A tyrosine lies on one beta strand of the YCII-related domain-containing protein from Tremellomycetes, sharing the surface with phenylalanines, leucines and several charged residues. With an aromatic ring and a polar hydroxyl, it offers a partner both packing and hydrogen bonding. This protein is our target, and the binder is a 119-residue nanobody. Every structure and outcome here is computed, with a model's assessment of the interface standing in for a binding measurement.

Target sequence: MPRFLCYCPDYPDSLEKRFSVRPQHLVAAKADLDSGVQSAQPPLCVHGVPFLPRIGTKQRDAVLPEGTPNIAGSFMIYRFDSIEECWARLKADVYWTAGVWDKERMEVEELIG

Starting nanobody: QVQLVESGGGLVQAGGTLKLSCAASGSISRLVFVAWYRQAPGKQRELVASILLGIDTAYADSVKGRFTISKDNAENTLYLRMNSLKPEDTAVYYCKAIKITSEGLYRYWGQGTQVTVSS

A model of the two together, with the target as the first chain:
Amino acid sequence: MPRFLCYCPDYPDSLEKRFSVRPQHLVAAKADLDSGVQSAQPPLCVHGVPFLPRIGTKQRDAVLPEGTPNIAGSFMIYRFDSIEECWARLKADVYWTAGVWDKERMEVEELIG
Amino acid sequence: QVQLVESGGGLVQAGGTLKLSCAASGSISRLVFVAWYRQAPGKQRELVASILLGIDTAYADSVKGRFTISKDNAENTLYLRMNSLKPEDTAVYYCKAIKITSEGLYRYWGQGTQVTVSS
């Protein structure tokens, strides 16, 4: 089963929206990370973390409210049978449907599985 | 920007050993995917071995048990140790890396190094 490297950058100024829907996102992300535990199979999601704005950009240097993480997007590695199934999972994520992820900048790279 | 430079290729007898190096101009520990590909004359470029997230290694079936991928974060260098070489391993070997930033997913390739295995 191929692995897919998923780069999911956020729209500018999407932090408030990201945190408003984050509980829904984390439920789905945990299910993907935990998939296959009962069947002793590798999980659908093998890695998933947010990433920071690039050093040297206005977004990286922005002054945010205390305790607010400065997040610029998500990075995941999924296992699916096809790139089409991988995209289907990404488009089903609340970060896609709520408009957190910038649909025009998302990228998926197939890796050997 | 990451530049990748392969070295260590050459002519070797069948059954022999080579170690390829891929020097990166930046921190290799920050690259999410590093890999060796190869391209034989008249064939498509194929993945040989990879390291994902610094820990998850994978190999093409044709090289399993003979080749070992590794990296040295302090030297910013990716390696491919090739044992029990066969004439079928003759190819140009390329280093590839993927970097993720808030600005994009960036793919980098080296120039390649020739490996020739004589019978």

Residues are numbered sequentially along each chain, not by an antibody scheme. Each candidate is built from, and compared with, the parent sequence, meaning the best design so far.

## Candidate 1: two aromatics and a valine

L53Y+G104F+R107V scores below the starting nanobody. The changes put aromatic rings into the binder's CDR2 and CDR3 loops and take a positive charge out of CDR3. Neither version docks reliably in the model, so contacts cannot explain the difference.

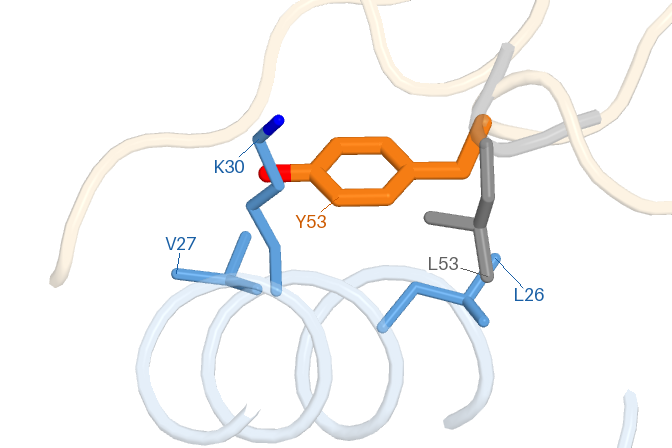
L53Y is shown near target Leu26, Val27 and Lys30, with the old binder laid onto the new pose, the old side chain gray, the new one orange and target residues blue. Each close-up shows one of several predicted models, with close polar atoms joined by dashes; the text follows the consensus of the predictions, so the two can differ.

## Candidate 2: proline and threonine

With A58P+I98T, predicted affinity is lower. Proline restricts the CDR2 backbone, while threonine makes a hydrophobic CDR3 position smaller and more polar. The binding mode remains uncertain, and either change could be responsible.

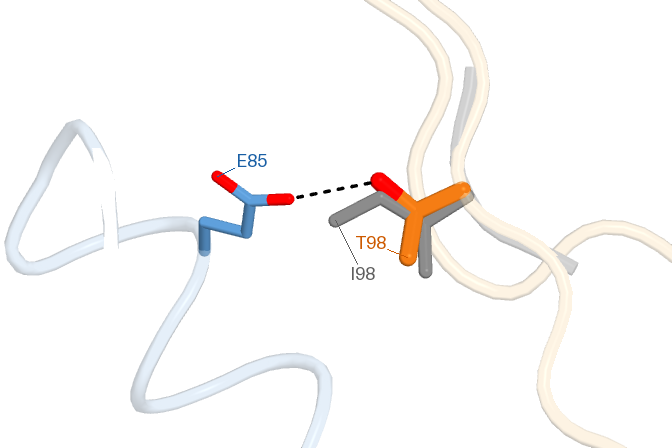
I98T appears beside target Glu85, with the old binder overlaid on the new pose.

## Candidate 3: added bulk in two loops

D56W+K96R+G104Y+L105I underperforms in silico. Tryptophan replaces an acid in CDR2, and CDR3 receives a tyrosine in place of glycine along with two conservative swaps. No dependable complex emerges to help separate their effects.

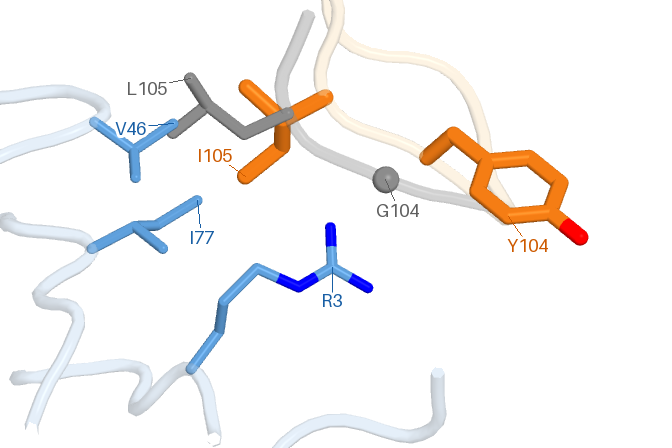
L105I and G104Y are drawn with target Arg3, Val46 and Ile77, the old binder superimposed on the new pose.

## Candidate 4: a less charged CDR3

I98M+E103Y+G104M+R107I ranks worse than the parent sequence. CDR3 trades both an acid and a base for uncharged side chains and gains two methionines. This greasier loop still leaves the nanobody without a well-defined place on the target.

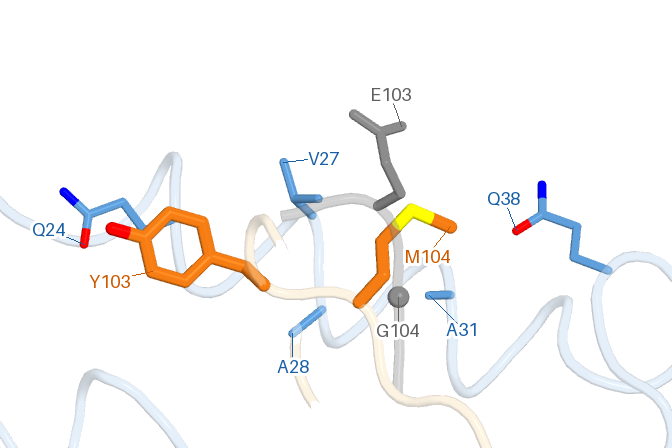
E103Y and G104M are shown near target Gln24, Val27 and Gln38, with the old binder laid onto the new pose.

## Candidate 5: an acid at position 98

I98E on its own is predicted to be damaging. It puts a charge where CDR3 has a branched hydrocarbon. The position may prefer isoleucine, which would fit the threonine and methionine candidates too, though those carry other changes and none gives trustworthy contacts.

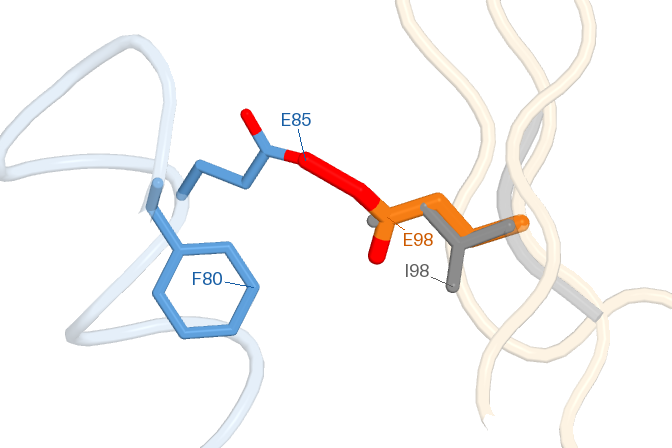
I98E appears with target Phe80 and Glu85, the old binder overlaid on the new pose.

## Candidate 6: glycine at position 52

Predicted affinity is lower for L52G. Glycine removes a hydrophobic side chain from CDR2 and frees the backbone. Either effect might matter, but the docking is too uncertain to tell.

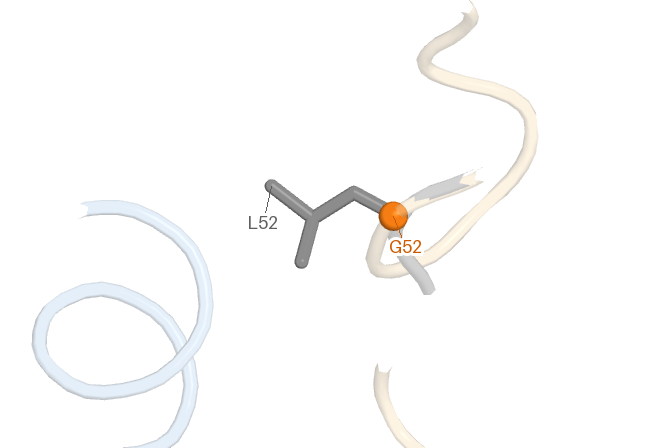
L52G is shown with the old binder laid onto the new pose and no target residue close enough to draw.

## Candidate 7: a charge reversal

D56R scores below the parent sequence. This CDR2 position goes from a short acid to a long base. A preference for negative charge is a reasonable guess, although neither structure is reliable enough to identify a partner.

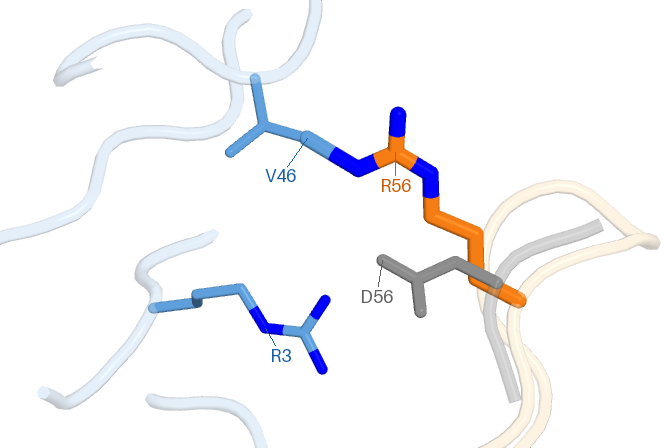
D56R is drawn with target Arg3 and Val46.

## Candidate 8: three changes along CDR3

T101F+L105M+R107N underperforms in silico. The loop gains a ring, swaps a branched side chain for a flexible one and loses a positive charge. With the binder's placement unresolved, the result says little about any one change.

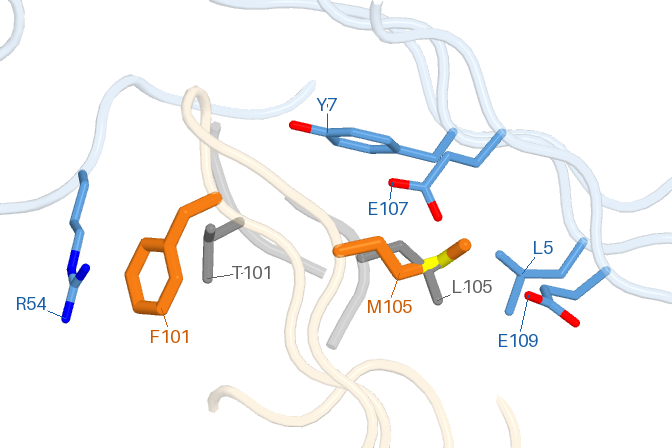
L105M and T101F appear among target Leu5, Tyr7, Arg54, Glu107 and Glu109.

## Candidate 9: tyrosine at position 107

R107Y ranks worse, so the starting nanobody remains the parent sequence. Here the loss of binder Arg107 is isolated from other changes. The result suggests that its charge or reach is useful in CDR3, though there are no firm contacts to confirm this.

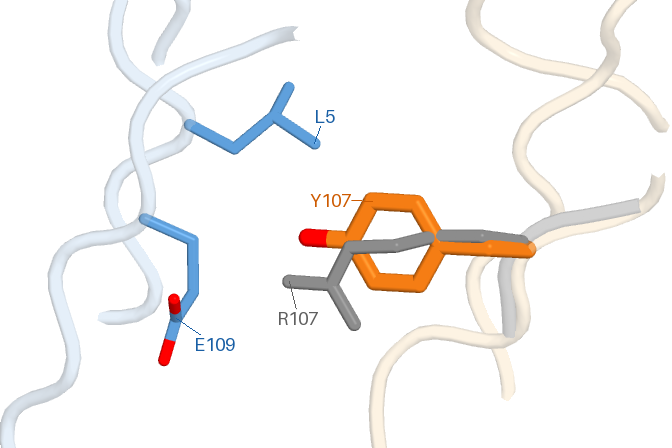
R107Y is shown near target Leu5 and Glu109, with the old binder superimposed on the new pose.

## Candidate 10: leucine and aspartate

I28L+E103D outperforms the starting nanobody in silico and becomes the parent sequence. The model now places the binder with confidence. In CDR3, Asp103 forms a salt bridge with Arg54 on a target loop, while Leu28 in CDR1 makes no consistent contact with the target.

Aspartate keeps the charge of glutamate on a side chain one carbon shorter, which may hold the acid in a better position for the arginine. That makes E103D the more obvious explanation, but the changes arrive together, and Leu28 could act by shaping CDR1.

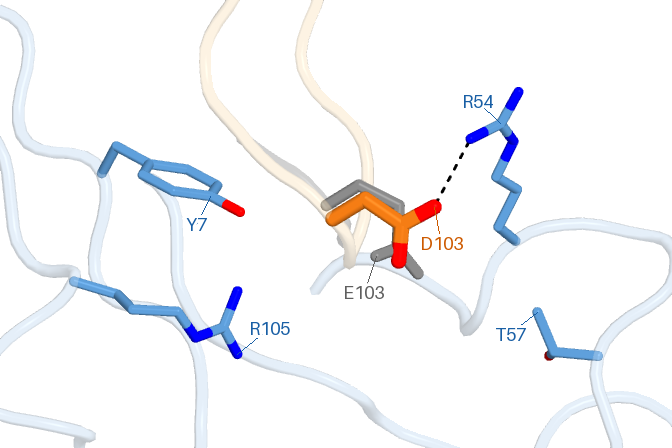
E103D is drawn with target Tyr7, Arg54, Thr57 and Arg105.

## Candidate 11: serine at position 104

G104S is predicted to be advantageous and is carried forward. Both glycine and serine at this CDR3 position make a backbone hydrogen bond to target Tyr7. The differences appear next door: binder Asp103 gains a backbone hydrogen bond to target Arg105, and binder Leu105 loses its packing against target Leu5.

Serine allows fewer backbone conformations than glycine, so it may settle the loop into a shape better suited to hydrogen bonding. The larger residues tried here earlier all come with other changes, so they set no clear size limit.

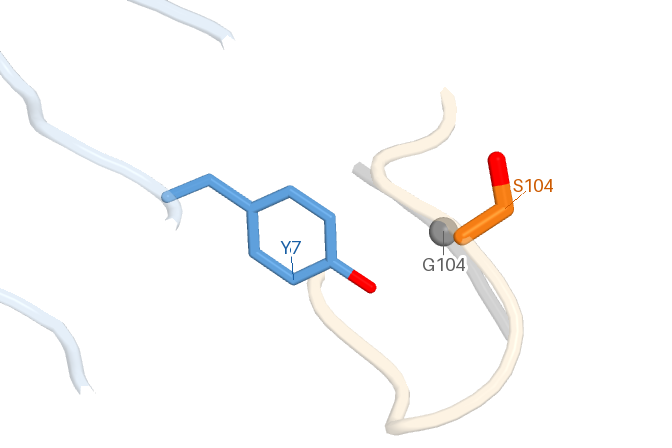
G104S appears beside target Tyr7.

## Candidate 12: hydrophobic swaps in CDR1 and CDR3

For L31M+F33L+I100Y+L105M, predicted affinity is higher, and all four changes join the parent sequence. In CDR1, position 31 has no lasting target contact before or after, and Leu33 rests against target Leu111 as the phenylalanine does in the older design. In CDR3, Tyr100 inherits the isoleucine's partners, target Tyr7, Phe51 and Phe75. Met105 keeps the contacts with target Tyr7 and Glu107 and also reaches Leu5.

The surrounding packing shifts as well. Binder Val32 picks up target Phe75, binder Leu53 moves from Phe75 to target Ile77, and the framework's Leu47 loses touch with target Leu111. A ring plausibly suits the aromatic cluster, and flexible methionine may fit the strand surface better than leucine. Still, the gain belongs to the set, and L105M is also part of the lower-scoring candidate 8.

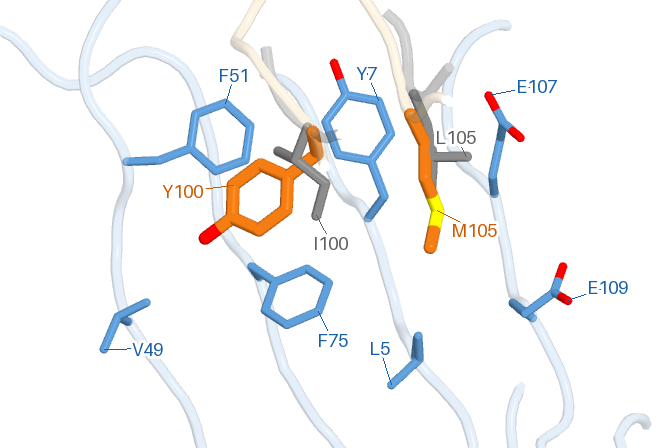
I100Y and L105M are shown among target Leu5, Tyr7, Val49, Phe51, Phe75, Glu107 and Glu109.

## Candidate 13: threonines in and out

I55T+T57L+T101N scores above the parent sequence and replaces it. Neither CDR2 position, 55 or 57, engages the target consistently in either version. In CDR3, Asn101 does the same job as threonine, making a backbone hydrogen bond to target Tyr7 and lying against target Arg54.

These contacts do not explain the gain. Asparagine is often comfortable in tight turns and might favor this loop shape, but an indirect effect from CDR2 is also possible.

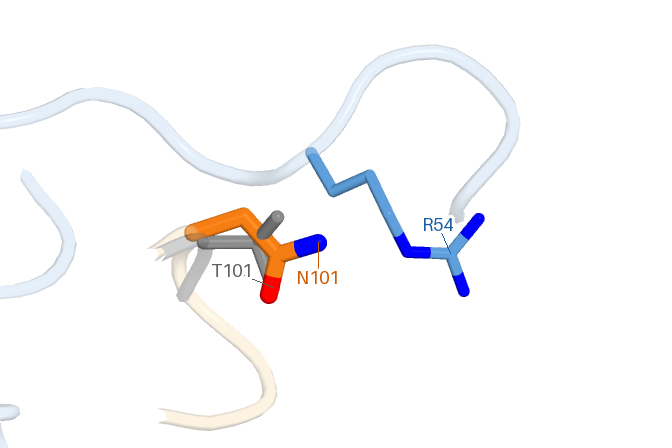
T101N is drawn next to target Arg54.

## Candidate 14: glycine and branched side chains

L52G+D56I+I98L+Y100I ranks far worse and is dropped. In the parent sequence, all four positions touch the target. From CDR2, Leu52 packs against target Ile77 and Leu111, and Asp56 pairs with target Arg3. From CDR3, Ile98 meets target Leu5 and Glu109, while Tyr100 sits against the aromatic cluster. After the changes, the model cannot settle on a binding mode.

Glycine cannot supply leucine's packing, and isoleucine cannot form a salt bridge, so the CDR2 changes are natural suspects, in line with candidates 6 and 7. Isoleucine at position 100 is compatible with a well-defined complex in candidates 10 and 11. Even so, this combination isolates no single cause.

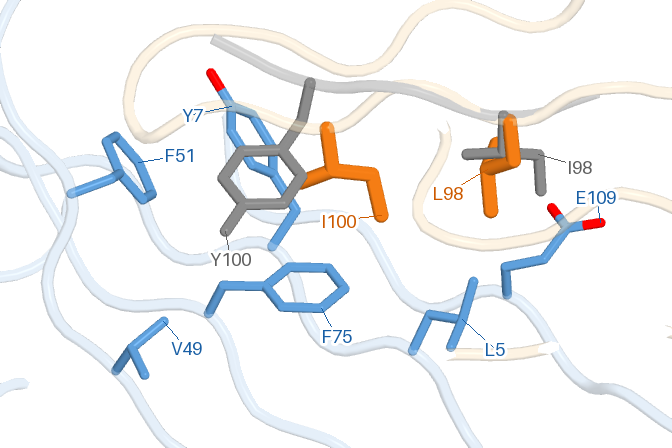
Y100I and I98L appear with target Leu5, Tyr7, Phe51, Phe75 and Glu109, the variant laid onto the parent's pose.

## Candidate 15: the flanks of CDR2

With S50G+A58P+Y59W, predicted affinity is far lower, and the parent sequence stays. Before the changes, binder Ala58 packs against target Ile112, binder Tyr59 only grazes that residue, and binder Ser50 has no regular target partner. Afterward, the docking is no longer reliable.

Such modest contacts make a structural explanation tempting. Proline removes a backbone hydrogen bond donor, glycine adds flexibility and tryptophan needs room, so any of them could disturb CDR2. A58P also features in candidate 2, but never on its own.

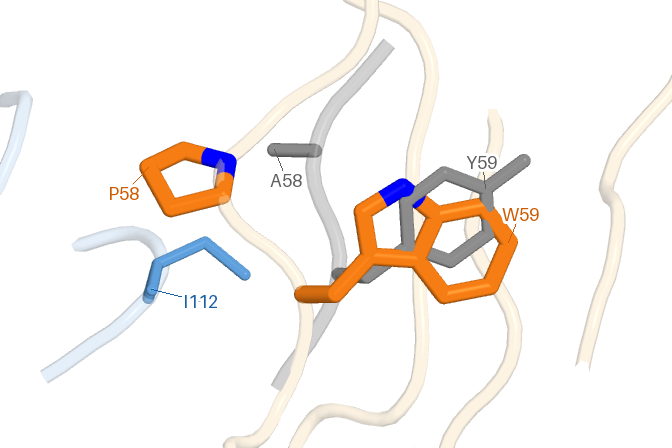
A58P and Y59W are shown by target Ile112, with the variant overlaid on the parent's pose.

## Candidate 16: glycine at position 103

D103G is predicted to be severely damaging and is not kept. In the parent sequence, Asp103 of CDR3 lies against target Arg54, forms a salt bridge with it and makes a backbone hydrogen bond to target Arg105. With glycine, the model loses confidence in the whole arrangement.

Because this is a single change, the loss can be assigned to position 103. The likely reason is that it removes the charge pair while loosening a loop that carries several hydrogen bonds.

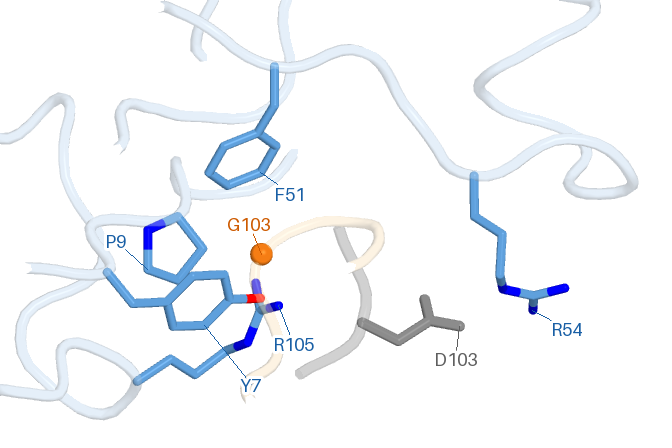
D103G is drawn with target Tyr7, Pro9, Phe51, Arg54 and Arg105, the variant laid onto the parent's pose.

## What the predictions favor

The best design is candidate 13, which ranks far better than the starting nanobody and has a confidently predicted interface. It carries I28L+L31M+F33L+I55T+T57L+I100Y+T101N+E103D+G104S+L105M.

Final sequence: QVQLVESGGGLVQAGGTLKLSCAASGSLSRMVLVAWYRQAPGKQRELVASILLGTDLAYADSVKGRFTISKDNAENTLYLRMNSLKPEDTAVYYCKAIKYNSDSMYRYWGQGTQVTVSS

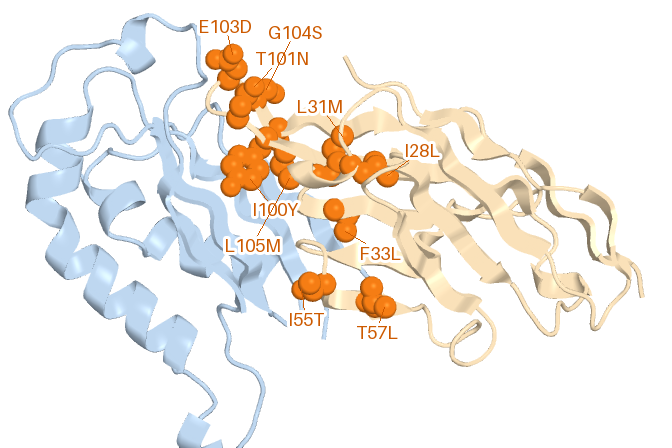
The whole final complex is shown with the target pale blue, the binder pale orange and the side chains that differ from the start as orange spheres.

The predictions favor a CDR3 that gathers around target Tyr7. Binder Asn101, Ser102 and Ser104 make backbone hydrogen bonds to it, while Asp103 pairs with target Arg54. Small polar residues suit this stretch, and the aspartate has the strongest individual support. On either side, Tyr100 brings a ring to target Tyr7, Phe51 and Phe75, while Ile98 and Met105 offer hydrophobic side chains to target Leu5.

Elsewhere, the modelled interface relies on aliphatic packing. Binder Val32, Leu33, Leu52 and Leu53 together cover target Phe75, Ile77 and Leu111. Binder Ala58 and Leu47 meet target Ile112, with Leu47 also back against Leu111. Complementary charges complete the fit: binder Asp56 with target Arg3, binder Lys96 with target Glu109, and binder Arg107 with target Glu107 and Glu109.

On the binder, the predictions argue against glycine at 52 or 103, an acid at 98, a reversed charge at 56 and tyrosine in place of Arg107. Proline at 58 and bulky residues at 104 also deserve caution, although that evidence comes only from combined changes.